The target was CD47 from Myotis.

Target sequence: MLANGITIHQHSYQKLASSAQLLFATIKSVEYTNDNKTILIPCLVTNGGAQSLRELFVKWKFGNKDIFFYDGDKNESSPNSDFSSAYIIPNALLTGNASLMMDKRHAVPGNYTCEVTELTREGETTIELKYVAVIGESSAFAALATDSRK

Starting minibinder sequence: SIYDAILSILQEGVKILQEILQEVQESDELDDDAKEKILIAIAYAMTALFMLIAAVEKLKKKEEKKQNQ

Predicted complex (target, then binder):
Amino acid sequence: MLANGITIHQHSYQKLASSAQLLFATIKSVEYTNDNKTILIPCLVTNGGAQSLRELFVKWKFGNKDIFFYDGDKNESSPNSDFSSAYIIPNALLTGNASLMMDKRHAVPGNYTCEVTELTREGETTIELKYVAVIGESSAFAALATDSRK
Amino acid sequence: SIYDAILSILQEGVKILQEILQEVQESDELDDDAKEKILIAIAYAMTALFMLIAAVEKLKKKEEKKQNQ
Repeated sequence: MLANGITIHQHSYQKLASSAQLLFATIKSVEYTNDNKTILIPCLVTNGGAQSLRELFVKWKFGNKDIFFYDGDKNESSPNSDFSSAYIIPNALLTGNASLMMDKRHAVPGNYTCEVTELTREGETTIELKYVAVIGESSAFAALATDSRK
Repeated sequence: SIYDAILSILQEGVKILQEILQEVQESDELDDDAKEKILIAIAYAMTALFMLIAAVEKLKKKEEKKQNQ
């Protein structure tokens, strides 16, 4: 009946962590191909408690560079100029969905970090965006896609 | 109104996806790769539902203006 102390102890620890820190659905990477027109980089908060957008702030980073900020108090989005098509859907934040959308032409493979703040809690998660060459794609095009990170 | 009925259905869809998200995230039966693929799909689906909700709300406001004129 007492299955194992590790399972019970680990469950209790996660409850304490949830009350102190925002947690995210476990997603390590997402892929895109040349056929994508719009890129979605997922970010799903699992223990959010915000009752209004005024409590919410979202920052997205690429590497160490801030590329997008949403200020819930002002209901304003501020993408970086290199990522000018970037946006989130504000009403989706109330369900914990802070996923970043952008035009494929602005996508750069690499590590993106989603940082979500409620007034009294915060958390962050990092998702790798991977480019995958499609069957029949020229090697020159694939090289250009990977080289764009320079 | 028909717009309110559609919005109610879409919001219920969001709630169902949130429940599925919690079940998948907490599952011991799914391997990590399967979980990740399903969680990515949920992110896409929730995003699409909110885009659809926004579109229906816009149509509702346009119809309300026409009926008030």

All the structures and outcomes here were computed by a model, and none was measured in an experiment.

## Mutant 1

The first mutant combined Leu21→Ile, Gln25→Ile and Glu36→Leu in the binder. On the first helix, Leu21 had rested against target Leu44, and Gln25 had touched target Ala25 and hydrogen-bonded to Thr26. On the second, Glu36 had lain against target Ile27 and Lys28, bonding to the backbone of Lys28 and Ser29.

These mutations were predicted to impair binding severely. The model could not place the binder reliably, perhaps because hydrocarbon side chains could not replace the hydrogen bonds at both polar positions together.

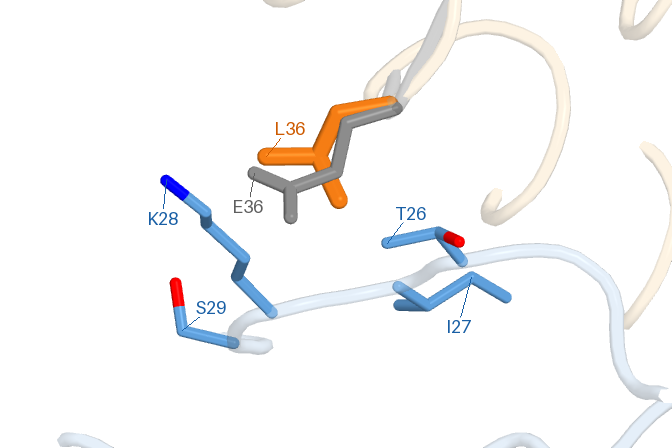
Glu36→Leu near target Thr26 to Ser29, with the old side chain in gray, the new in orange and target residues in blue. Here and below, any dashes link polar atoms that lie close in one sampled model; the description keeps to bonds found in a majority of the models.

## Mutant 2

Next came Gln18→Arg, Glu36→Ala and Met46→Tyr. Gln18 had touched target Thr95 and bonded to its backbone, Glu36 had held the target's Lys28–Ser29 backbone, and Met46 had grazed target Leu44, Thr95 and Asn97.

The modelled interaction got much weaker. With no trustworthy arrangement to inspect, crowding by arginine and tyrosine near target Thr95 was only a guess.

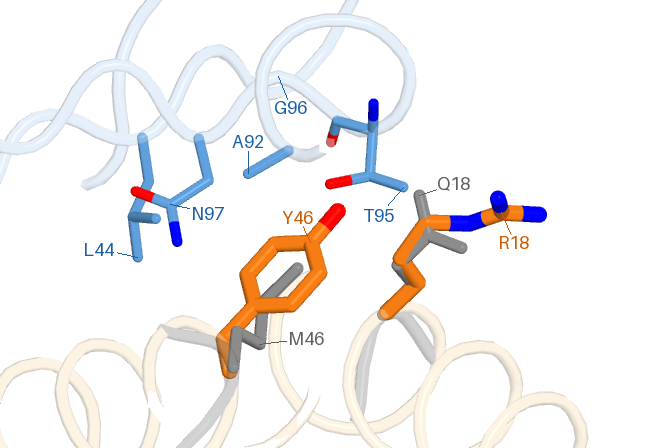
Met46→Tyr and Gln18→Arg near target Leu44, Thr95 and Asn97, with the mutant overlaid on the earlier design's pose.

## Mutant 3

Ile40→Val, Ile42→Val and Ala43→Gly each trimmed the binder's second helix. Ile40 had contacted target Ile27 and Val30, Ile42 had brushed target Leu44, and Ala43 had sat against target Pro42 and Leu44.

The combination was predicted to be strongly deleterious. Val40 kept its partners, but Val42 had no lasting contact and Gly43 only skimmed the target. Glycine probably cost a snug methyl group and some helix stability.

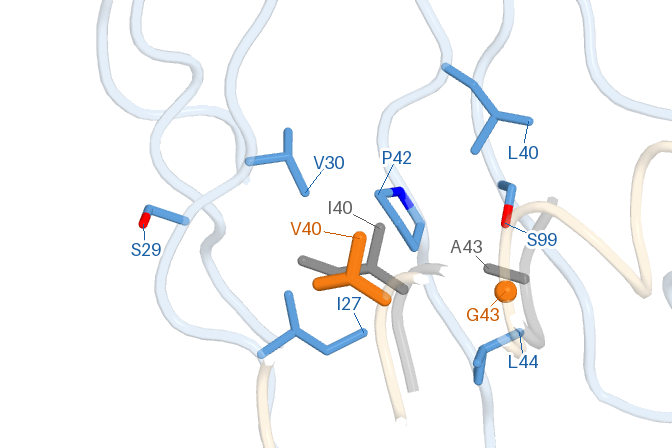
Ile40→Val and Ala43→Gly near target Ile27, Val30, Pro42 and Leu44.

## Mutant 4

Ile40→Val returned with Met46→Ile and Phe50→Asp. Ile40 had met target Ile27 and Val30, Met46 had been peripheral, and Phe50 had spread across target Ile89, Asn91, Ala92 and Thr95.

This set was predicted to improve binding and became the best design so far. Val40 kept the same contacts and Ile46 stayed peripheral, while Asp50 touched target Ala92 and hydrogen-bonded to Asn97. Binder Glu57 gained a bond to target Asn91, although binder Gln22 lost one to Thr46. A short polar group may have suited this partly polar patch better than a ring, but no mutation was tested alone.

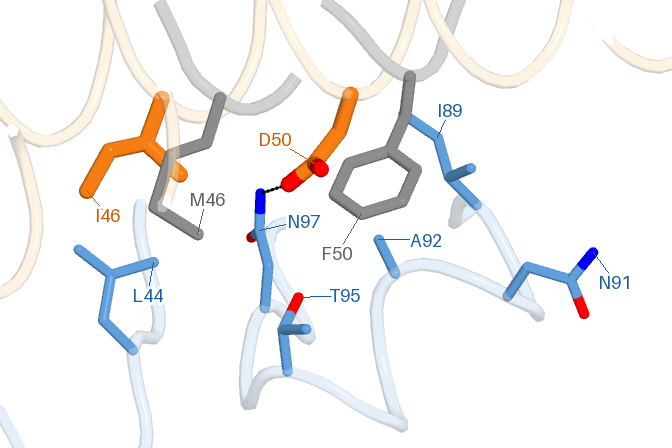
Phe50→Asp and Met46→Ile near target Leu44, Ala92, Thr95 and Asn97.

## Mutant 5

Onto that new design went Tyr44→Leu, Asp50→Ala and Glu57→Asp. Tyr44 had covered target Leu40 and Pro42, while Asp50 and Glu57 had bonded to target Asn97 and Asn91, respectively.

Predicted binding was greatly impaired. Leu44 of the binder reached only target Leu40, Ala50 made glancing contacts, and Asp57 no longer held the target. The smaller side chains apparently fell short of their former partners.

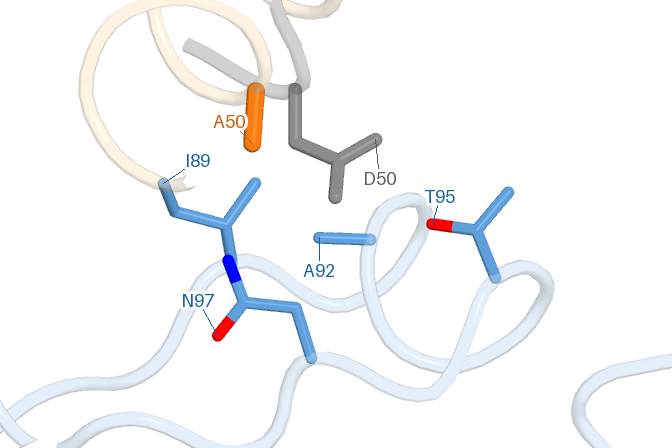
Asp50→Ala near target Ile89, Ala92, Thr95 and Asn97.

## Mutant 6

This mutant carried Glu36→Asn, Leu39→His and Asp50→Ile. Glu36 had bonded to the target's Lys28–Ser29 backbone, Leu39 had leaned on target Ile27, and Asp50 had bonded to target Asn97.

The modelled interaction became far weaker. Asn36 preserved the backbone bonds and His39 added one to target Thr26. Ile50 touched target Asn91 and Ala92 but could not bond to Asn97, and binder Glu57 let go of Asn91. Those polar losses may have outweighed the gains.

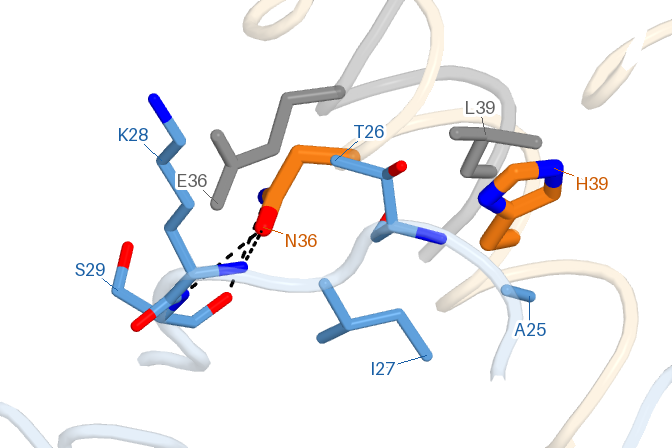
Glu36→Asn and Leu39→His beside target Ala25 to Ser29.

## Mutant 7

Gln18→Ala, Gln25→Asn and Asp50→Met altered residues that had hydrogen-bonded to the target's Thr95 backbone, Thr26 backbone and Asn97, respectively.

The predicted effect was highly deleterious, and no dependable binding geometry emerged. Alanine and methionine could not reproduce the original bonds, so several anchors may have failed together.

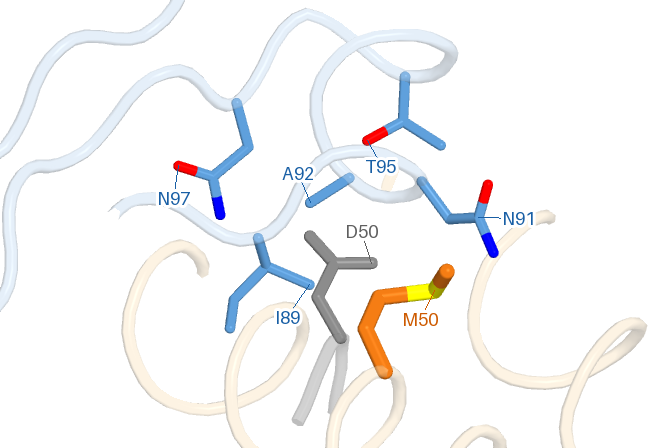
Asp50→Met near target Asn91, Ala92, Thr95 and Asn97.

## Mutant 8

The mutations here were Leu21→Ile, Leu39→Lys and Asp50→Glu. The leucines had contacted target Ala25 and Ile27, respectively, and Asp50 had engaged target Ala92 and Asn97.

Together they were predicted to impair binding sharply. Ile21 made only faint contact, yet Lys39 bonded to the target's Thr26 backbone and Glu50 to target Thr95 and Asn97. The contacts did not readily explain so large a loss.

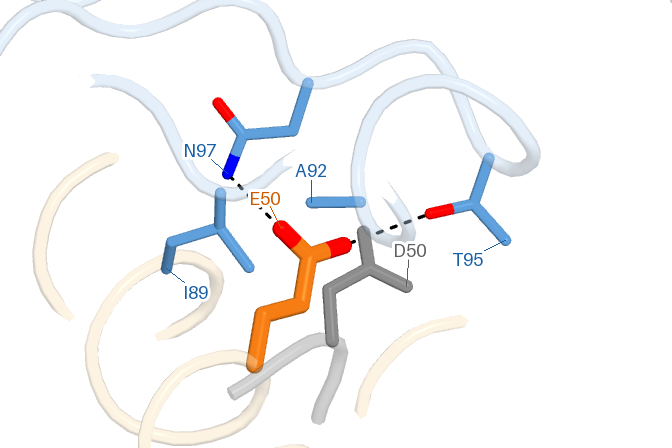
Asp50→Glu near target Ala92, Thr95 and Asn97.

## Mutant 9

Leu39→Phe, Ala43→Arg and Ala54→His enlarged side chains along the second helix. Leu39 had met target Ile27, Ala43 had fitted against target Pro42 and Leu44, and Ala54 had just reached target Ile89.

The modelled interaction was much weaker, and the binder's placement was uncertain. Arginine probably needed more room than the close fit at binder position 43 allowed.

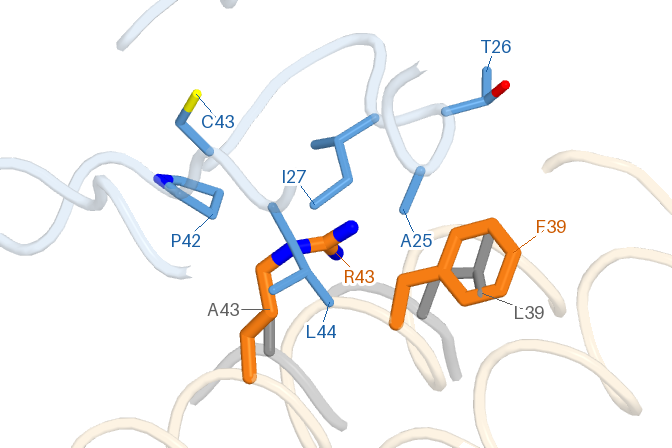
Ala43→Arg and Leu39→Phe near target Ile27, Pro42 and Leu44.

## Mutant 10

Gln25→Asp, Glu36→Leu and Tyr44→His were tried together. Gln25 had bonded to the target's Thr26 backbone, Glu36 to its Lys28–Ser29 backbone, and Tyr44 had covered target Leu40 and Pro42.

The result was predicted to be about neutral, and the mutations were not kept. Asp25 bonded to both backbone and side chain of target Thr26, Leu36 exchanged hydrogen bonds for contact with target Ile27, and His44 retained target Leu40. Gains may have offset losses, and the bonds from binder position 36 appeared dispensable here.

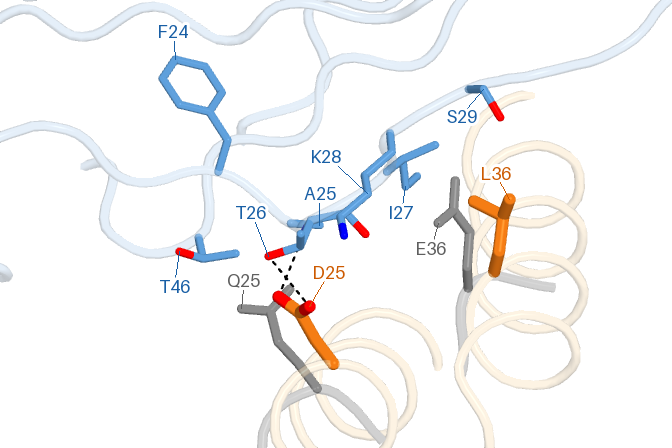
Gln25→Asp and Glu36→Leu near target Ala25 to Ser29.

## Mutant 11

Then came Gln18→Ile, Glu36→Gln and Val40→Phe. Gln18 and Glu36 had bonded to the target's backbone at Thr95 and Lys28–Ser29, and Val40 had touched target Ile27 and Val30.

Predicted binding was essentially unchanged, so the best design so far stood. Ile18 lost its bond, Gln36 bonded to the target's backbone at Thr26 and Lys28, and Phe40 lay on target Val30 and Pro42. These positions seemed able to trade one contact for another.

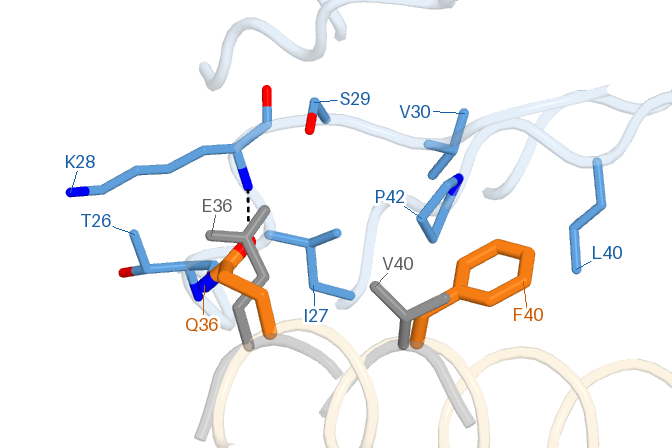
Glu36→Gln and Val40→Phe near target Thr26, Lys28, Val30 and Pro42.

## Mutant 12

Leu39→Ile, Val40→Leu and Ala54→Ile were all hydrophobic exchanges. Leu39 had touched target Ile27, Val40 target Ile27 and Val30, and Ala54 had grazed target Ile89.

They were predicted to be very deleterious. Ile39 added target Ala25 and Ile54 settled on target Ile89, but Leu40 lost target Val30. Hydrogen bonds from binder Gln25, Glu36 and Glu57 to target Thr26, Ser29 and Asn91 also disappeared, suggesting that the new shapes had shifted the binder.

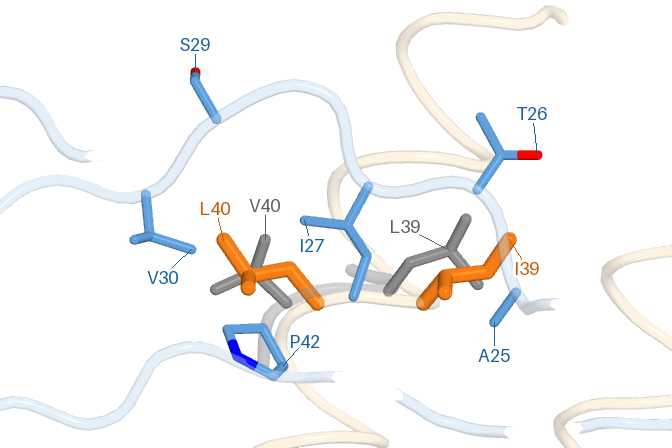
Val40→Leu and Leu39→Ile near target Ala25, Ile27 and Val30.

## Mutant 13

Glu36→Ile, Leu39→Phe and Tyr44→Leu replaced residues that had contacted the target's Lys28–Ser29 backbone, Ile27, and Leu40 and Pro42, respectively.

A large impairment of binding was predicted. Ile36 touched target Ile27 without hydrogen bonding, and binder Leu44 kept only target Leu40. Phe39 spread over target Ala25 to Ile27 and Pro42, while binder Ala43 lost target Leu44. The ring may have propped the helix away from the surface.

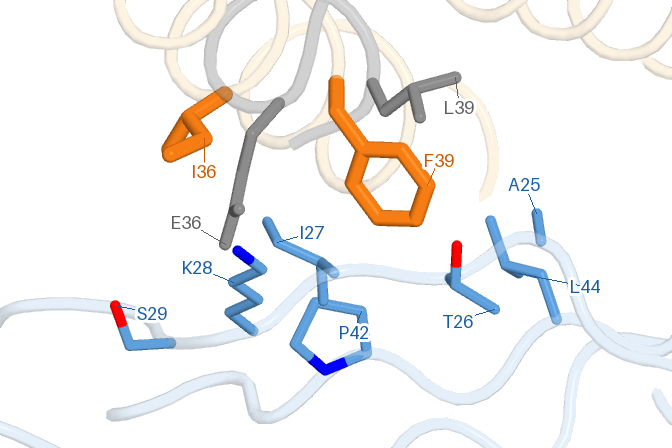
Leu39→Phe and Glu36→Ile near target Ala25 to Ser29 and Pro42.

## Mutant 14

This mutant introduced Gln18→Tyr, Glu36→Asp and Glu57→Gln. The original residues had bonded to the target's Thr95 backbone, Lys28–Ser29 backbone and Asn91, respectively.

The modelled interaction stayed about as strong, and nothing was carried forward. Each replacement preserved those bonds, which probably explained the tolerance. Tyr18 also reached target Leu44 and Asn97, and Asp36 bonded to the target's Ser29 side chain, but binder Ala43 lost its close fit.

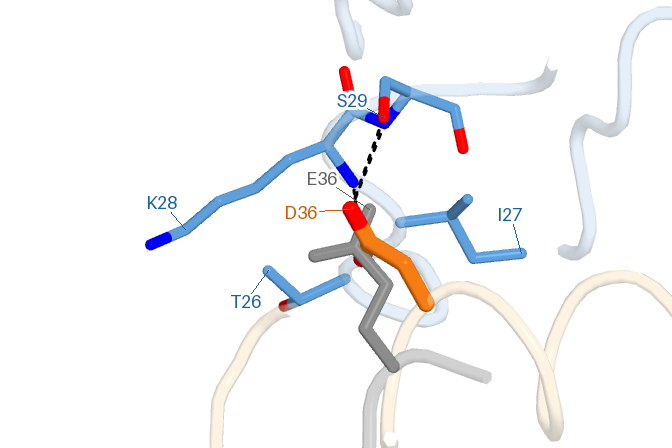
Glu36→Asp beside target Thr26 to Ser29.

## Mutant 15

Ser8→Ala and Gln22→Leu accompanied Glu36→Asn. Neither Ser8 nor Gln22 had been in regular contact with the target, whereas Glu36 had held its Lys28–Ser29 backbone.

The modelled interaction got stronger, making this the best design so far. Leu22 rested on target Thr46, and Asn36 kept the backbone bonds while adding one to the side chain of target Ser29. Binder Gln25 also bonded to the target's Thr26 side chain. Ala8 stayed off the interface but may have steadied its helix. Credit could not be divided, and Asn36 had also appeared in the much weaker mutant 6.

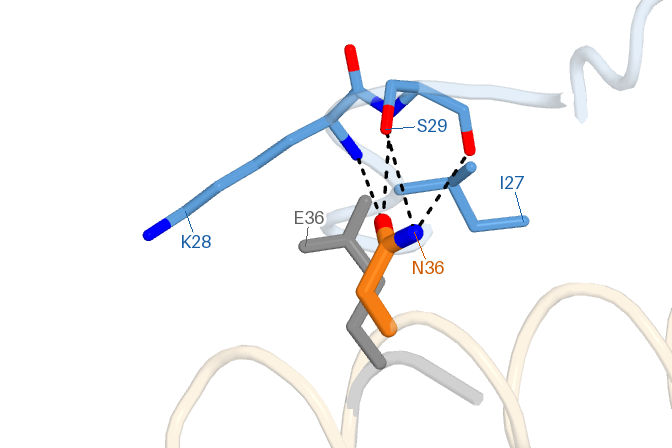
Glu36→Asn beside target Ile27, Lys28 and Ser29.

## Mutant 16

The updated design received Leu22→Ile, Gln25→Leu and Leu39→Phe. Leu22 had touched target Thr46, Gln25 had bonded to target Thr26, and Leu39 had contacted target Ile27.

These mutations were predicted to be deleterious. Ile22 made only light contact and Leu25 lost the bonds to target Thr26. Phe39 again spread widely while binder Ala43 lost target Leu44, consistent with a ring disturbing the fit.

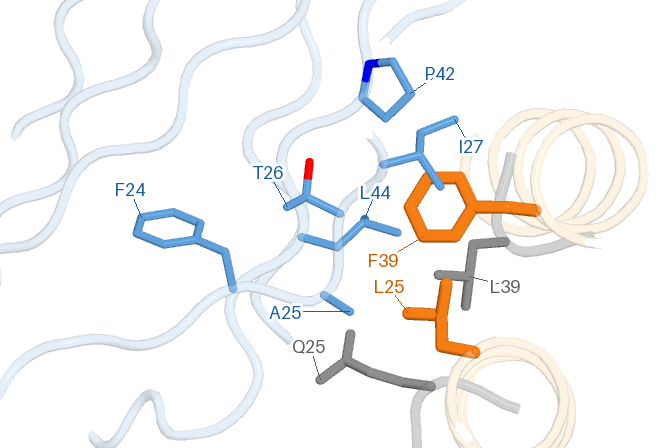
Leu39→Phe and Gln25→Leu near target Ala25, Thr26, Ile27 and Pro42.

## What the predictions favored

Mutant 15 was the overall best, with a confidently modelled interface and far stronger predicted binding than the start. It carried Ser8→Ala, Gln22→Leu, Glu36→Asn, Ile40→Val, Met46→Ile and Phe50→Asp.

Final sequence: SIYDAILAILQEGVKILQEILLEVQESDELDDDAKNKILVAIAYAITALDMLIAAVEKLKKKEEKKQNQ

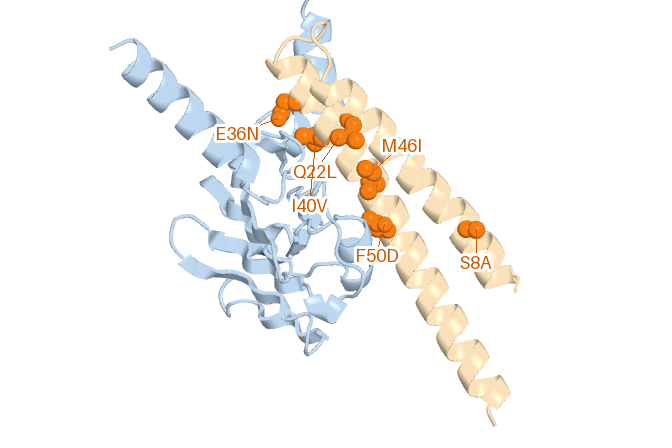
The final complex, with the target in pale blue, the binder in pale orange and side chains that differ from the start as orange spheres.

The predictions favored a close-fitting hydrophobic centre: binder Leu39 on target Ile27, a small Ala43 against target Pro42 and Leu44, and an aromatic Tyr44 over target Val30 and Leu40. Binder Leu21 and Leu22 added contact with target Ala25 and Thr46, and binder Met51 with target Ile89 and Met101.

Around this centre they favored hydrogen-bonding side chains. Binder Gln25 and Asn36 held the target's Thr26 to Ser29 stretch, where binder Asp32 formed a salt bridge with Lys28. Binder Thr47 and a short, acidic Asp50 engaged target Asn97, binder Glu57 reached target Asn91, and binder Gln18 met the Thr95 backbone. Binder positions 18, 36 and 40 accepted the most variety.

The changes to avoid were replacing binder Leu39, Ala43 or Asp50, enlarging Ala54, putting isoleucine at 21 or leucine at 44, and making position 25 hydrophobic. Each appeared only in mutants with weaker predicted binding, though always alongside other mutations.